# Editing a nanobody against a DUF6974 domain-containing protein

The target is a DUF6974 domain-containing protein: MSDIFTSVVLVTFPSEVQYDNWLTKFKTFYNKKAIEFLSENGQISQRASRVWGDDVIRITIIWTYRDYDAYERCQKFHSQWGKVGGKYIAKASGYRGYEVWSDLDVISQG

The starting nanobody, numbered sequentially along its chain: EVQLVESGGGLVQAGGSLRLSCVASGIKFTSGYVAWYRQPPGNERDWVATIDEDDTYYADSVKGRFTVSRDNAKNTLYLQMNSLEPEDTATYYCWDNNNIIWGQGTLVTVSS

Predicted complex (target, then binder):
């Protein structure tokens, strides 16, 4: 069983304007120094993607961490973003758990 | 060297006002996210207010009483605190998210 810990959040926006505002501020908040700090604290990746295909304006944000302790350390920083980003969203839903499989395990056999 | 130095704390009676300052050196406050946090005695550090290039954000407990502002010419972040209550007693900290740095804090004591 992998120690890699994953967090997935779906964020729903009330309008394209609020989504655009949120995204602009998100990119500024998560600058190079912030990402380096998170990496030093065990964050492996952070990626945000626009959800296709319905009237709802929504993104998926996916984080991966070395282990649960890294998740907890990094969550202290991510909560500060929440104070800013929360102004622009309609709702957020979160899901977390340990990684059970990765294609990297298959690729590294070759 | 990057430093944030808070000042303006002190003893004040309930209902009074104080203005806190945070002077930055080695960085510019002109862009990005800067904030005030506070740590009440025996408690965790709580968020108070944030300012970015074009907007301000406040904790519900201080909304309408506290105002965060920035003077780019003086490279200074301010927190105007009005209608102070004993529950506002805390050490107030300046935070610069862009450089991942805290100030040393300034103590505010509100007596009843």
């Amino acid at each position: 069983m992998s120690d890699i810990f994953t967090s997935v959040v779906l964020v729903t926006f009330p309008s394209e304007v609020q989504y655009d505002n949120w995204l602009t501020k998100f990119k500024t908040f998560y600058n190079k120094k912030a990402i380096e700090f998170l990496s030093e604290n065990g964050q492996i990746s952070q990626r945000a993607s626009r959800v296709w295909g319905d009237d709802v304006i929504r993104i998926t944000i996916i984080w991966t961490y070395r282990d649960y302790d890294a998740y907890e350390r990094c969550q202290k920083f991510h909560s500060q973003w929440g104070k800013v980003g929360g102004k622009y969203i309609a709702k957020a839903s979160g899901y977390r758990g340990y990684e059970v499989w990765s294609d990297l395990d298959v690729i590294s056999q070759g | 060297e990057v430093q944030l130095v808070e000042s303006g704390g002190g003893l004040v009676q309930a209902g009074g006002s104080l203005r806190l300052s945070c002077v930055a050196s080695g960085i510019k406050f002109t862009s990005g996210y800067v904030a005030w946090y506070r740590q009440p005695p025996g408690n965790e550090r709580d968020w108070v207010a944030t300012i970015d290039e074009d907007d301000t954000y406040y904790a519900d407990s201080v909304k309408g009483r506290f105002t965060v502002s920035r003077d780019n010419a003086k490279n200074t972040l301010y927190l105007q605190m009005n209608s102070l209550e004993p529950e506002d007693t805390a050490t107030y900290y300046c935070w610069d998210n862009n450089n991942i740095i805290w100030g040393q804090g300034t103590l505010v004591t509100v007596s009843s």

All structures and binding changes here are computed predictions, not laboratory measurements.

## Step 1: W95Y

W95Y, in the nanobody's CDR3, ranks far worse than the starting design. Trp95 lies against the target's Gln80 and hydrogen-bonds to it. Tyrosine offers a smaller ring with its polar group in a different place, but the variant has no reliable modelled pose, so its contacts are unknown. The starting design remains the parent, the best design so far, on which each step builds.

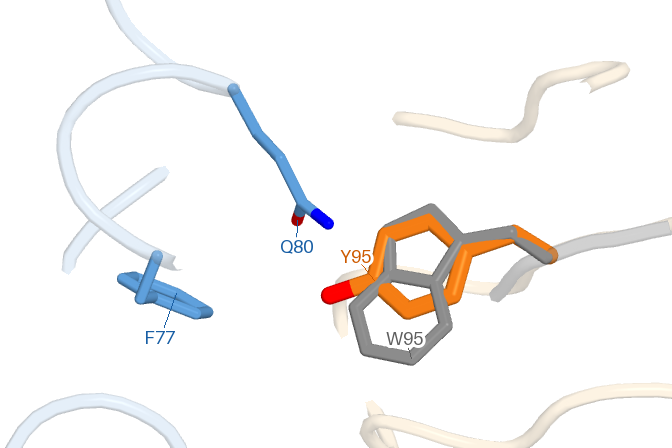
W95Y laid onto the parent's pose, with the old side chain in gray, the new one in orange, and target residues Phe77 and Gln80 in blue. These views use one predicted model apiece and draw its polar contacts as dashes; the text follows the consensus of the predictions, so the two can differ.

## Step 2: T50S/T56S/N99Y

Together, T50S/T56S/N99Y are predicted to impair binding severely, and all are dropped. In the parent, Thr50 and Thr56 of CDR2 and Asn99 of CDR3 only graze the target's Val84, Lys87 and Lys33, respectively. The variant cannot be placed with confidence, and such light contacts do not reveal whether the lost methyl groups or the added ring are responsible.

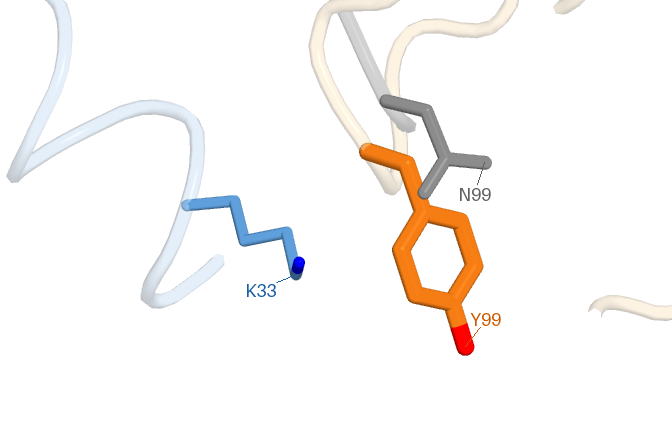
N99Y beside the target's Lys33.

## Step 3: N99H

With N99H alone, the modelled interface deteriorates sharply. A small amide at the edge of the target's Lys33 becomes an imidazole, and no dependable pose remains. Both rings tried here appear in poor variants, so the position may need a compact side chain. Asn99 stays.

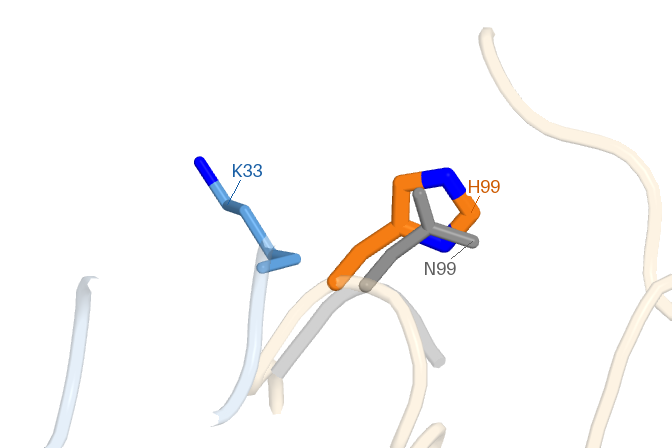
N99H next to target residue Lys33.

## Step 4: D54T/N98S/I100V

D54T/N98S/I100V ranks about level with the parent and is not adopted. In CDR2, Asp54's salt bridge to the target's Lys25 becomes a hydrogen bond from Thr54, while neighbouring Asp55 picks up a salt bridge to that lysine, perhaps compensating.

In CDR3, Ser98 keeps the backbone hydrogen bond to the target's Asn31. Val100 still meets the target's Phe37 and Phe77 and adds Lys33. The binder's Asn99 also settles against that lysine, and Trp95 against Phe77, with no net benefit.

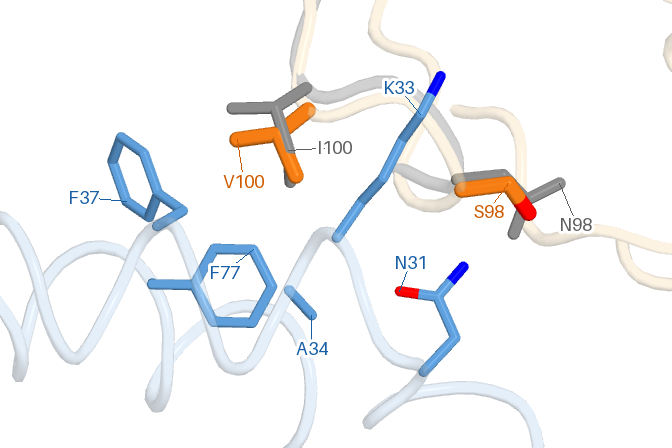
I100V and N98S with target residues Asn31, Lys33, Phe37 and Phe77.

## Step 5: Y57R

The CDR2 edit Y57R is predicted to impair binding greatly. Tyr57 hydrogen-bonds to the target's Lys25 and Tyr88 and rests against Val84, Lys87 and Tyr88. Arginine removes the ring and brings a positive charge near two lysines, either of which could explain why the variant finds no convincing pose. The tyrosine is retained.

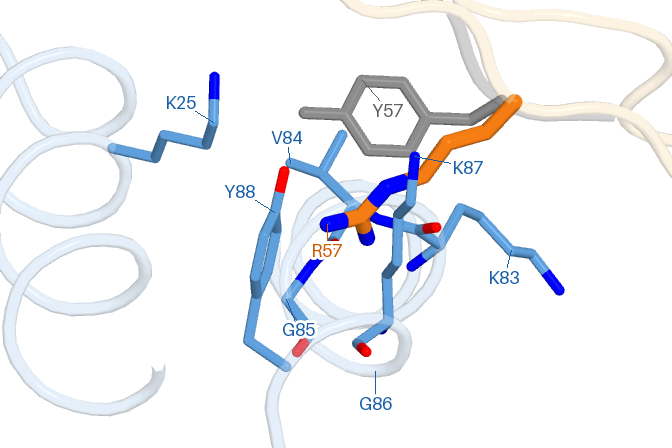
Y57R overlaid on the parent's pose, near the target's Lys25, Val84, Lys87 and Tyr88.

## Step 6: S31D/Y33F/N98Q

S31D/Y33F/N98Q ranks far worse, leaving the parent in place. In CDR1, Ser31 has no steady target contact, whereas Tyr33 sits among the target's Lys25, Thr28, Phe29 and Val84 and hydrogen-bonds to the Lys25 backbone. Asn98 uses its own backbone to bond to the target's Asn31. The variant's placement is uncertain, and the loss cannot be assigned to any one edit.

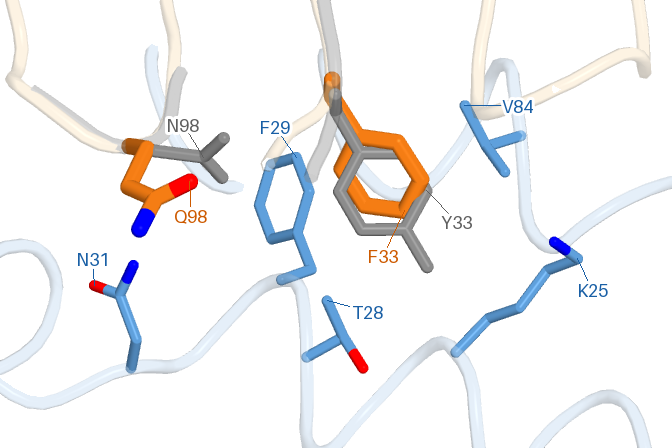
Y33F and N98Q with the target's Lys25, Thr28, Phe29, Asn31 and Val84.

## Step 7: I100V

On its own, I100V leaves predicted binding essentially unchanged. Valine is one carbon smaller than isoleucine but keeps the contacts with the target's Phe37 and Phe77 and adds Lys33, while the binder's Trp95 gains Phe77. This aromatic patch seems to accept either branched hydrophobic side chain. The parent keeps Ile100.

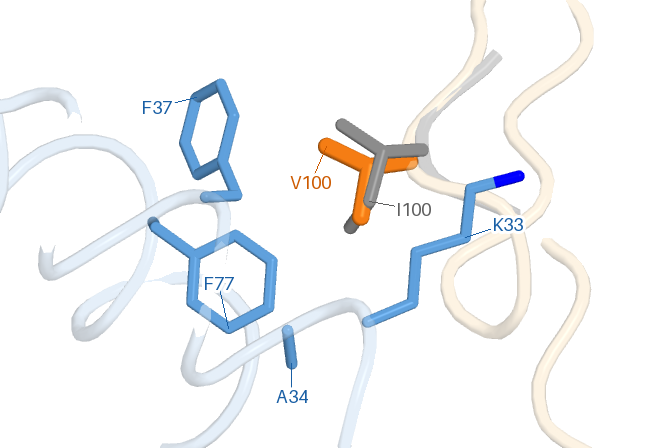
I100V among target residues Lys33, Ala34, Phe37 and Phe77.

## Step 8: N98S

The modelled interface deteriorates badly with N98S, and the edit is discarded. The backbone hydrogen bond to the target's Asn31 survives. The losses appear over in CDR2, where Tyr57 gives up its hydrogen bond to the target's Lys25 and its packing against Tyr88.

The local contacts do not explain this. The same serine is tolerated alongside D54T/I100V in step 4, so its effect appears to depend on the surrounding sequence.

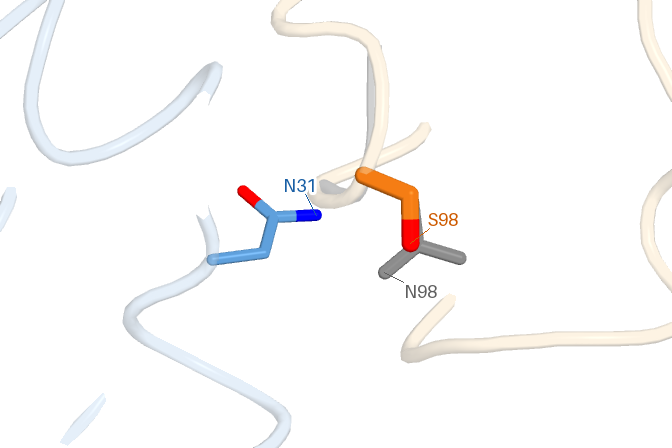
N98S beside the target's Asn31.

## Step 9: N98T

N98T also ranks far below the parent, so Asn98 stays. With no trustworthy pose, the fate of the bond to the target's Asn31 is unknown. Because that bond comes from the binder's backbone, serine and threonine may act by changing the loop's preferred shape.

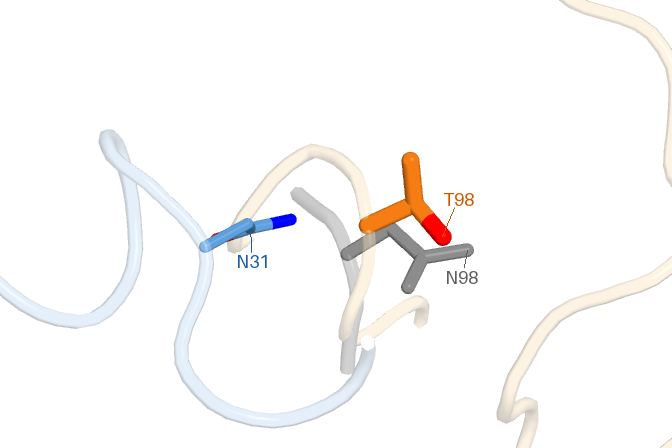
N98T with target residue Asn31.

## Step 10: Y33D

Y33D is predicted to impair binding heavily and is rejected. The ring that lies against the target's Lys25, Thr28, Phe29 and Val84 gives way to a short, charged side chain, and the complex is no longer well defined. Even with a lysine nearby, burying a carboxylate beside phenylalanine and valine is probably costly.

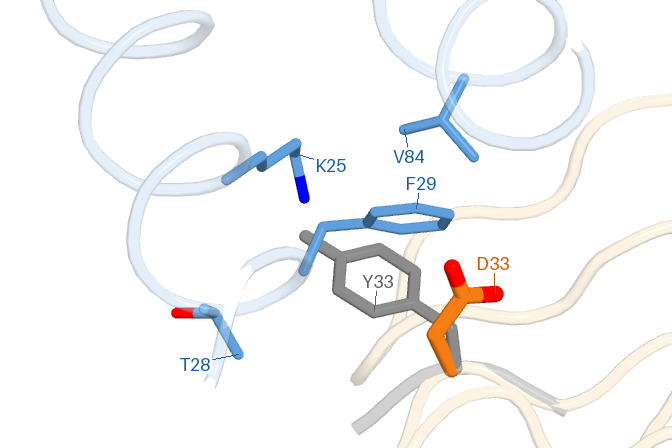
Y33D laid onto the parent's pose, with the target's Lys25, Thr28, Phe29 and Val84.

## Step 11: Y33F

With Y33F, the modelled interface improves, and this variant becomes the parent. Phe33 loses the hydrogen bond to the target's Lys25 backbone but still nestles against Lys25, Thr28, Phe29 and Val84. Elsewhere, the binder's framework residue Tyr37 gains a hydrogen bond to the target's Gln80.

Set beside Y33D, this suggests that the ring is what matters. A partly buried hydroxyl must shed water, and its hydrogen bond may not repay that cost. Y33F by itself evidently does not account for step 6.

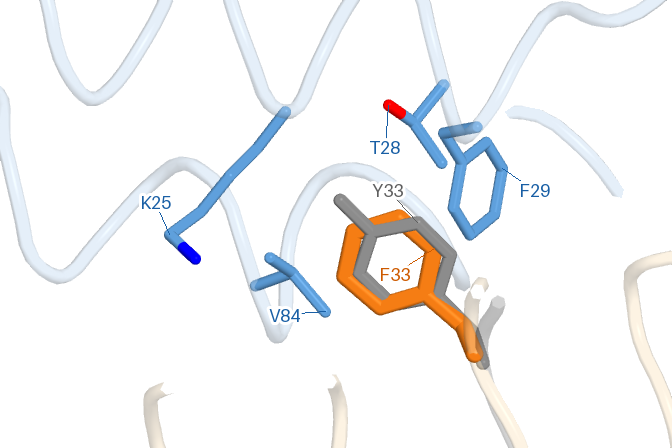
Y33F among target residues Lys25, Thr28, Phe29 and Val84.

## Step 12: F33G/N97D/I100F

F33G/N97D/I100F ranks far worse than the new parent and is set aside. Glycine removes the Phe33 ring entirely. Aspartate puts a charge where Asn97 hydrogen-bonds to the target's Phe29 backbone and touches Phe29 and Phe77. Phenylalanine adds bulk where Ile100 now fits against the target's Lys33, Ala34, Phe37 and Phe77. Each is a plausible liability, but the variant has no reliable pose and their effects cannot be separated.

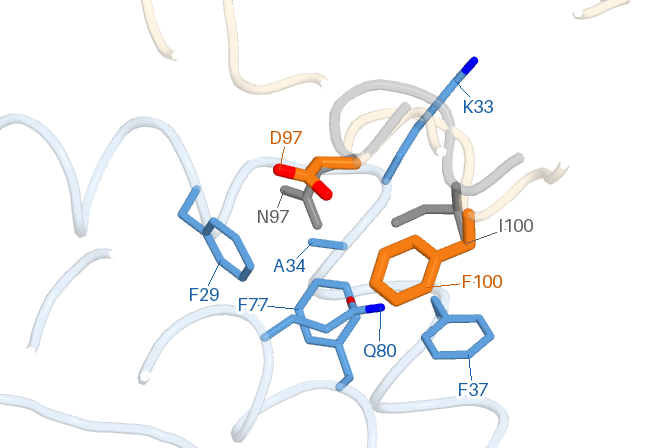
I100F and N97D overlaid on the parent's pose, near the target's Phe29, Lys33, Phe37 and Phe77.

## Step 13: G32L/F33L/N99Y

Under G32L/F33L/N99Y, the modelled interface deteriorates steeply, and the parent stands. Gly32 only brushes the target's Thr28, Phe33 supplies the aromatic contact next door, and Asn99 in this parent hydrogen-bonds to the target's Lys33. No clear binding arrangement emerges. Crowding at position 32, the lost ring at 33 or another ring at 99 could each contribute.

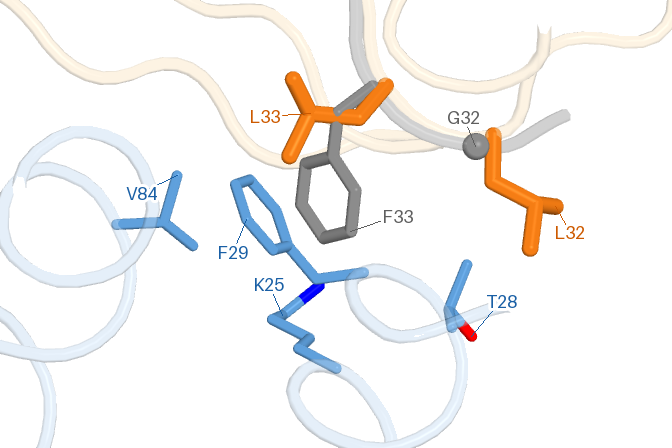
F33L and G32L laid onto the parent's pose, with the target's Lys25, Thr28, Phe29 and Val84.

## Step 14: D54T/W95Y/N98Q

D54T/W95Y/N98Q is predicted to improve binding, and all three edits carry forward. Asp54 hardly reaches the target's Lys25 in the parent, whereas Thr54 hydrogen-bonds to it. Trp95 leans on the target's Phe77 and Gln80; Tyr95 leaves Phe77 but stays against Gln80 and hydrogen-bonds to it. Gln98 preserves the backbone bond to the target's Asn31.

There are costs too: the binder's Tyr37 loses its bond to Gln80, and Asn97 loses its bond to the target's Phe29 backbone and its contact with Phe77. No single edit can take the credit. Still, W95Y fares very poorly alone in step 1, so a verdict in one background need not hold in another.

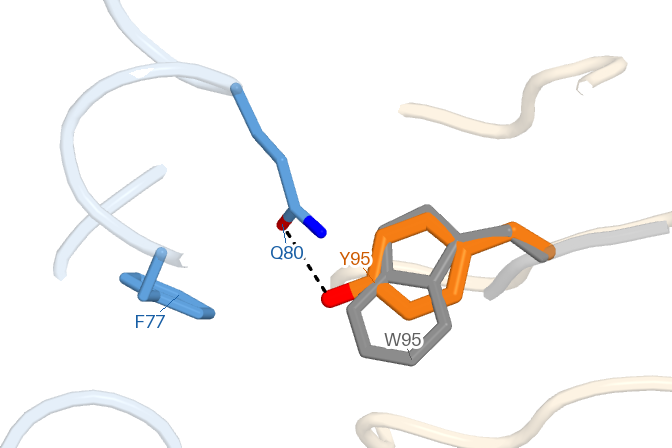
W95Y beside target residues Phe77 and Gln80.

## Step 15: I100L

I100L makes little difference to the ranking and is not kept. Leucine moves the side chain's branch point without changing its size, and it meets the same target rings, Phe37 and Phe77. As with valine, the exact aliphatic shape seems unimportant.

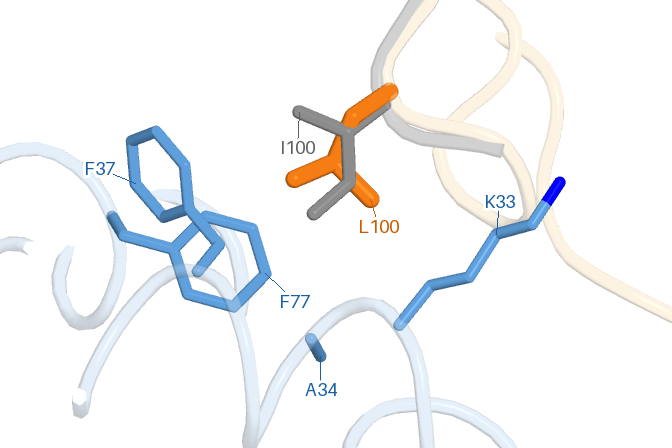
I100L with the target's Lys33, Ala34, Phe37 and Phe77.

## Step 16: D55W

D55W ranks worse, so Asp55 remains. In the parent, this CDR2 aspartate forms salt bridges with the target's Lys25 and Lys87 and a hydrogen bond with Tyr88. Tryptophan merely lies against Lys87.

Its neighbours suffer as well: Thr56 loses its backbone bond to the target's Lys87, and Tyr57 loses its bond to Lys25 and its packing with Tyr88. A large neutral ring appears to be a poor substitute for a carboxylate on this positively charged patch.

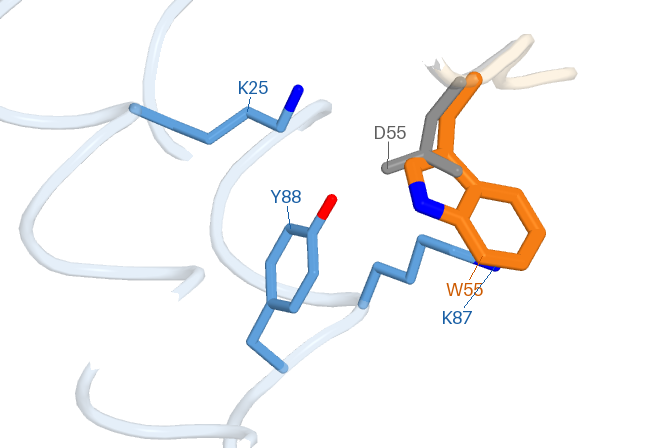
D55W near target residues Lys25, Lys87 and Tyr88.

## Step 17: Y57R

Tried on the current parent, Y57R is again predicted to impair binding severely and is dropped. Tyr57 still links the target's Lys25, Val84, Lys87 and Tyr88, and the arginine variant again cannot be positioned reliably. The same result in two backgrounds strengthens the inference that this site needs the tyrosine, disfavors positive charge, or both.

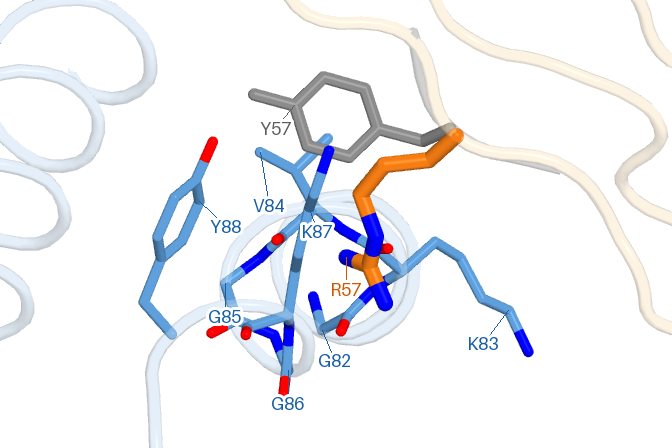
Y57R overlaid on the parent's pose, beside the target's Lys83, Val84, Lys87 and Tyr88.

## Step 18: K28T/V34L/I100L

The modelled interface improves with K28T/V34L/I100L, which becomes the parent. The binder's CDR1 positions 28 and 34 make no steady target contact before or after. Leu100 keeps isoleucine's contacts with the target's Phe37 and Phe77, and nearby Asn97 gains a hydrogen bond to the target's Gln80.

Since I100L alone is neutral on the same parent, the gain probably involves one or both CDR1 edits. They might adjust the loop or reduce repulsion from a lysine-rich surface, but the contacts do not settle this.

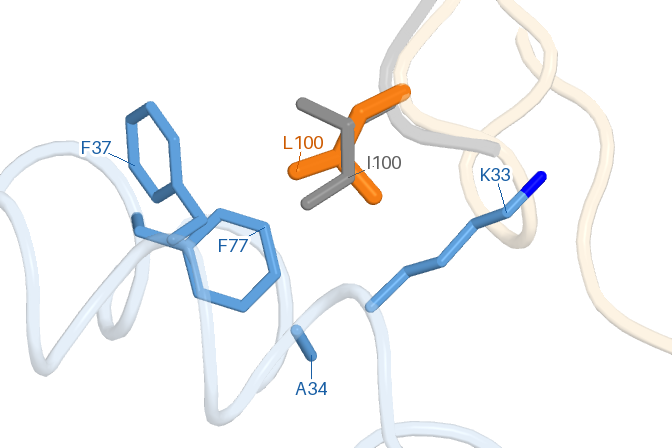
I100L among target residues Lys33, Ala34, Phe37 and Phe77.

## Step 19: N97Q

N97Q ranks about the same as the parent, which keeps Asn97. The longer amide stays against the target's Phe29 and exchanges the hydrogen bond to Gln80 for one to the Phe29 backbone, apparently an even trade.

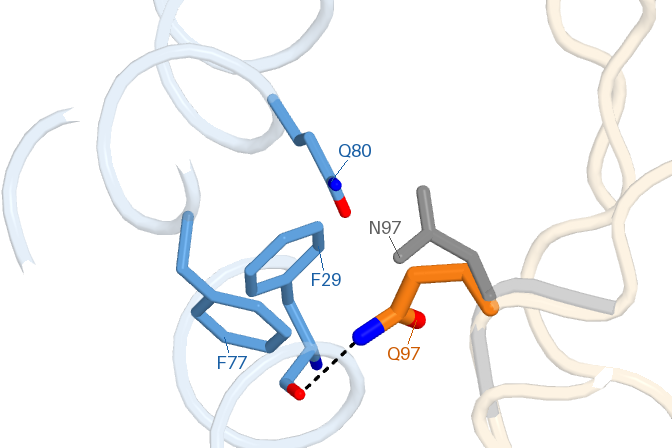
N97Q with the target's Phe29, Phe77 and Gln80.

## The final design: K28T/Y33F/V34L/D54T/W95Y/N98Q/I100L

The best design comes from step 18 and includes the edits of steps 11 and 14. It ranks far better than the start, and its interface is predicted with confidence.

Its sequence is: EVQLVESGGGLVQAGGSLRLSCVASGITFTSGFLAWYRQPPGNERDWVATIDETDTYYADSVKGRFTVSRDNAKNTLYLQMNSLEPEDTATYYCYDNQNLIWGQGTLVTVSS

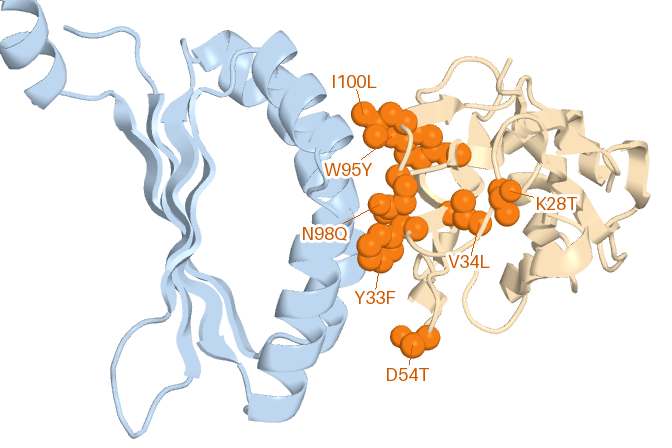
The whole final complex, with the target in pale blue, the binder in pale orange and the side chains that differ from the start as orange spheres.

## What this target wants from a binder

The predictions favor two aromatic anchors on this mostly helical site. At binder position 33, phenylalanine suits the surface formed by the target's Lys25, Thr28, Phe29 and Val84. At 57, tyrosine combines ring contacts with hydrogen bonds to the target's Lys25 and Tyr88. Around Lys25, acidic and small polar side chains do well: the binder's Asp52 and Asp55 form salt bridges, and Thr54 adds a hydrogen bond.

In CDR3, the models favor a medium-sized aliphatic residue at 100 against the target's Phe37 and Phe77, with isoleucine, valine and leucine all tolerated. Neutral amides suit 97, beside the target's Phe29, and asparagine suits 99, beside its Lys33. Tyr95 and Gln98 engage the target's Gln80 and Asn31, but they succeed only as part of a combination, and edits at both positions are sensitive to context.

The predictions argue against aspartate at 33, tryptophan at 55, arginine at 57, rings at 99, and lone serine or threonine edits at 98. They favor keeping the aromatic anchors and the negative charge beside the target's lysines, then judging other edits in the sequence that will carry them.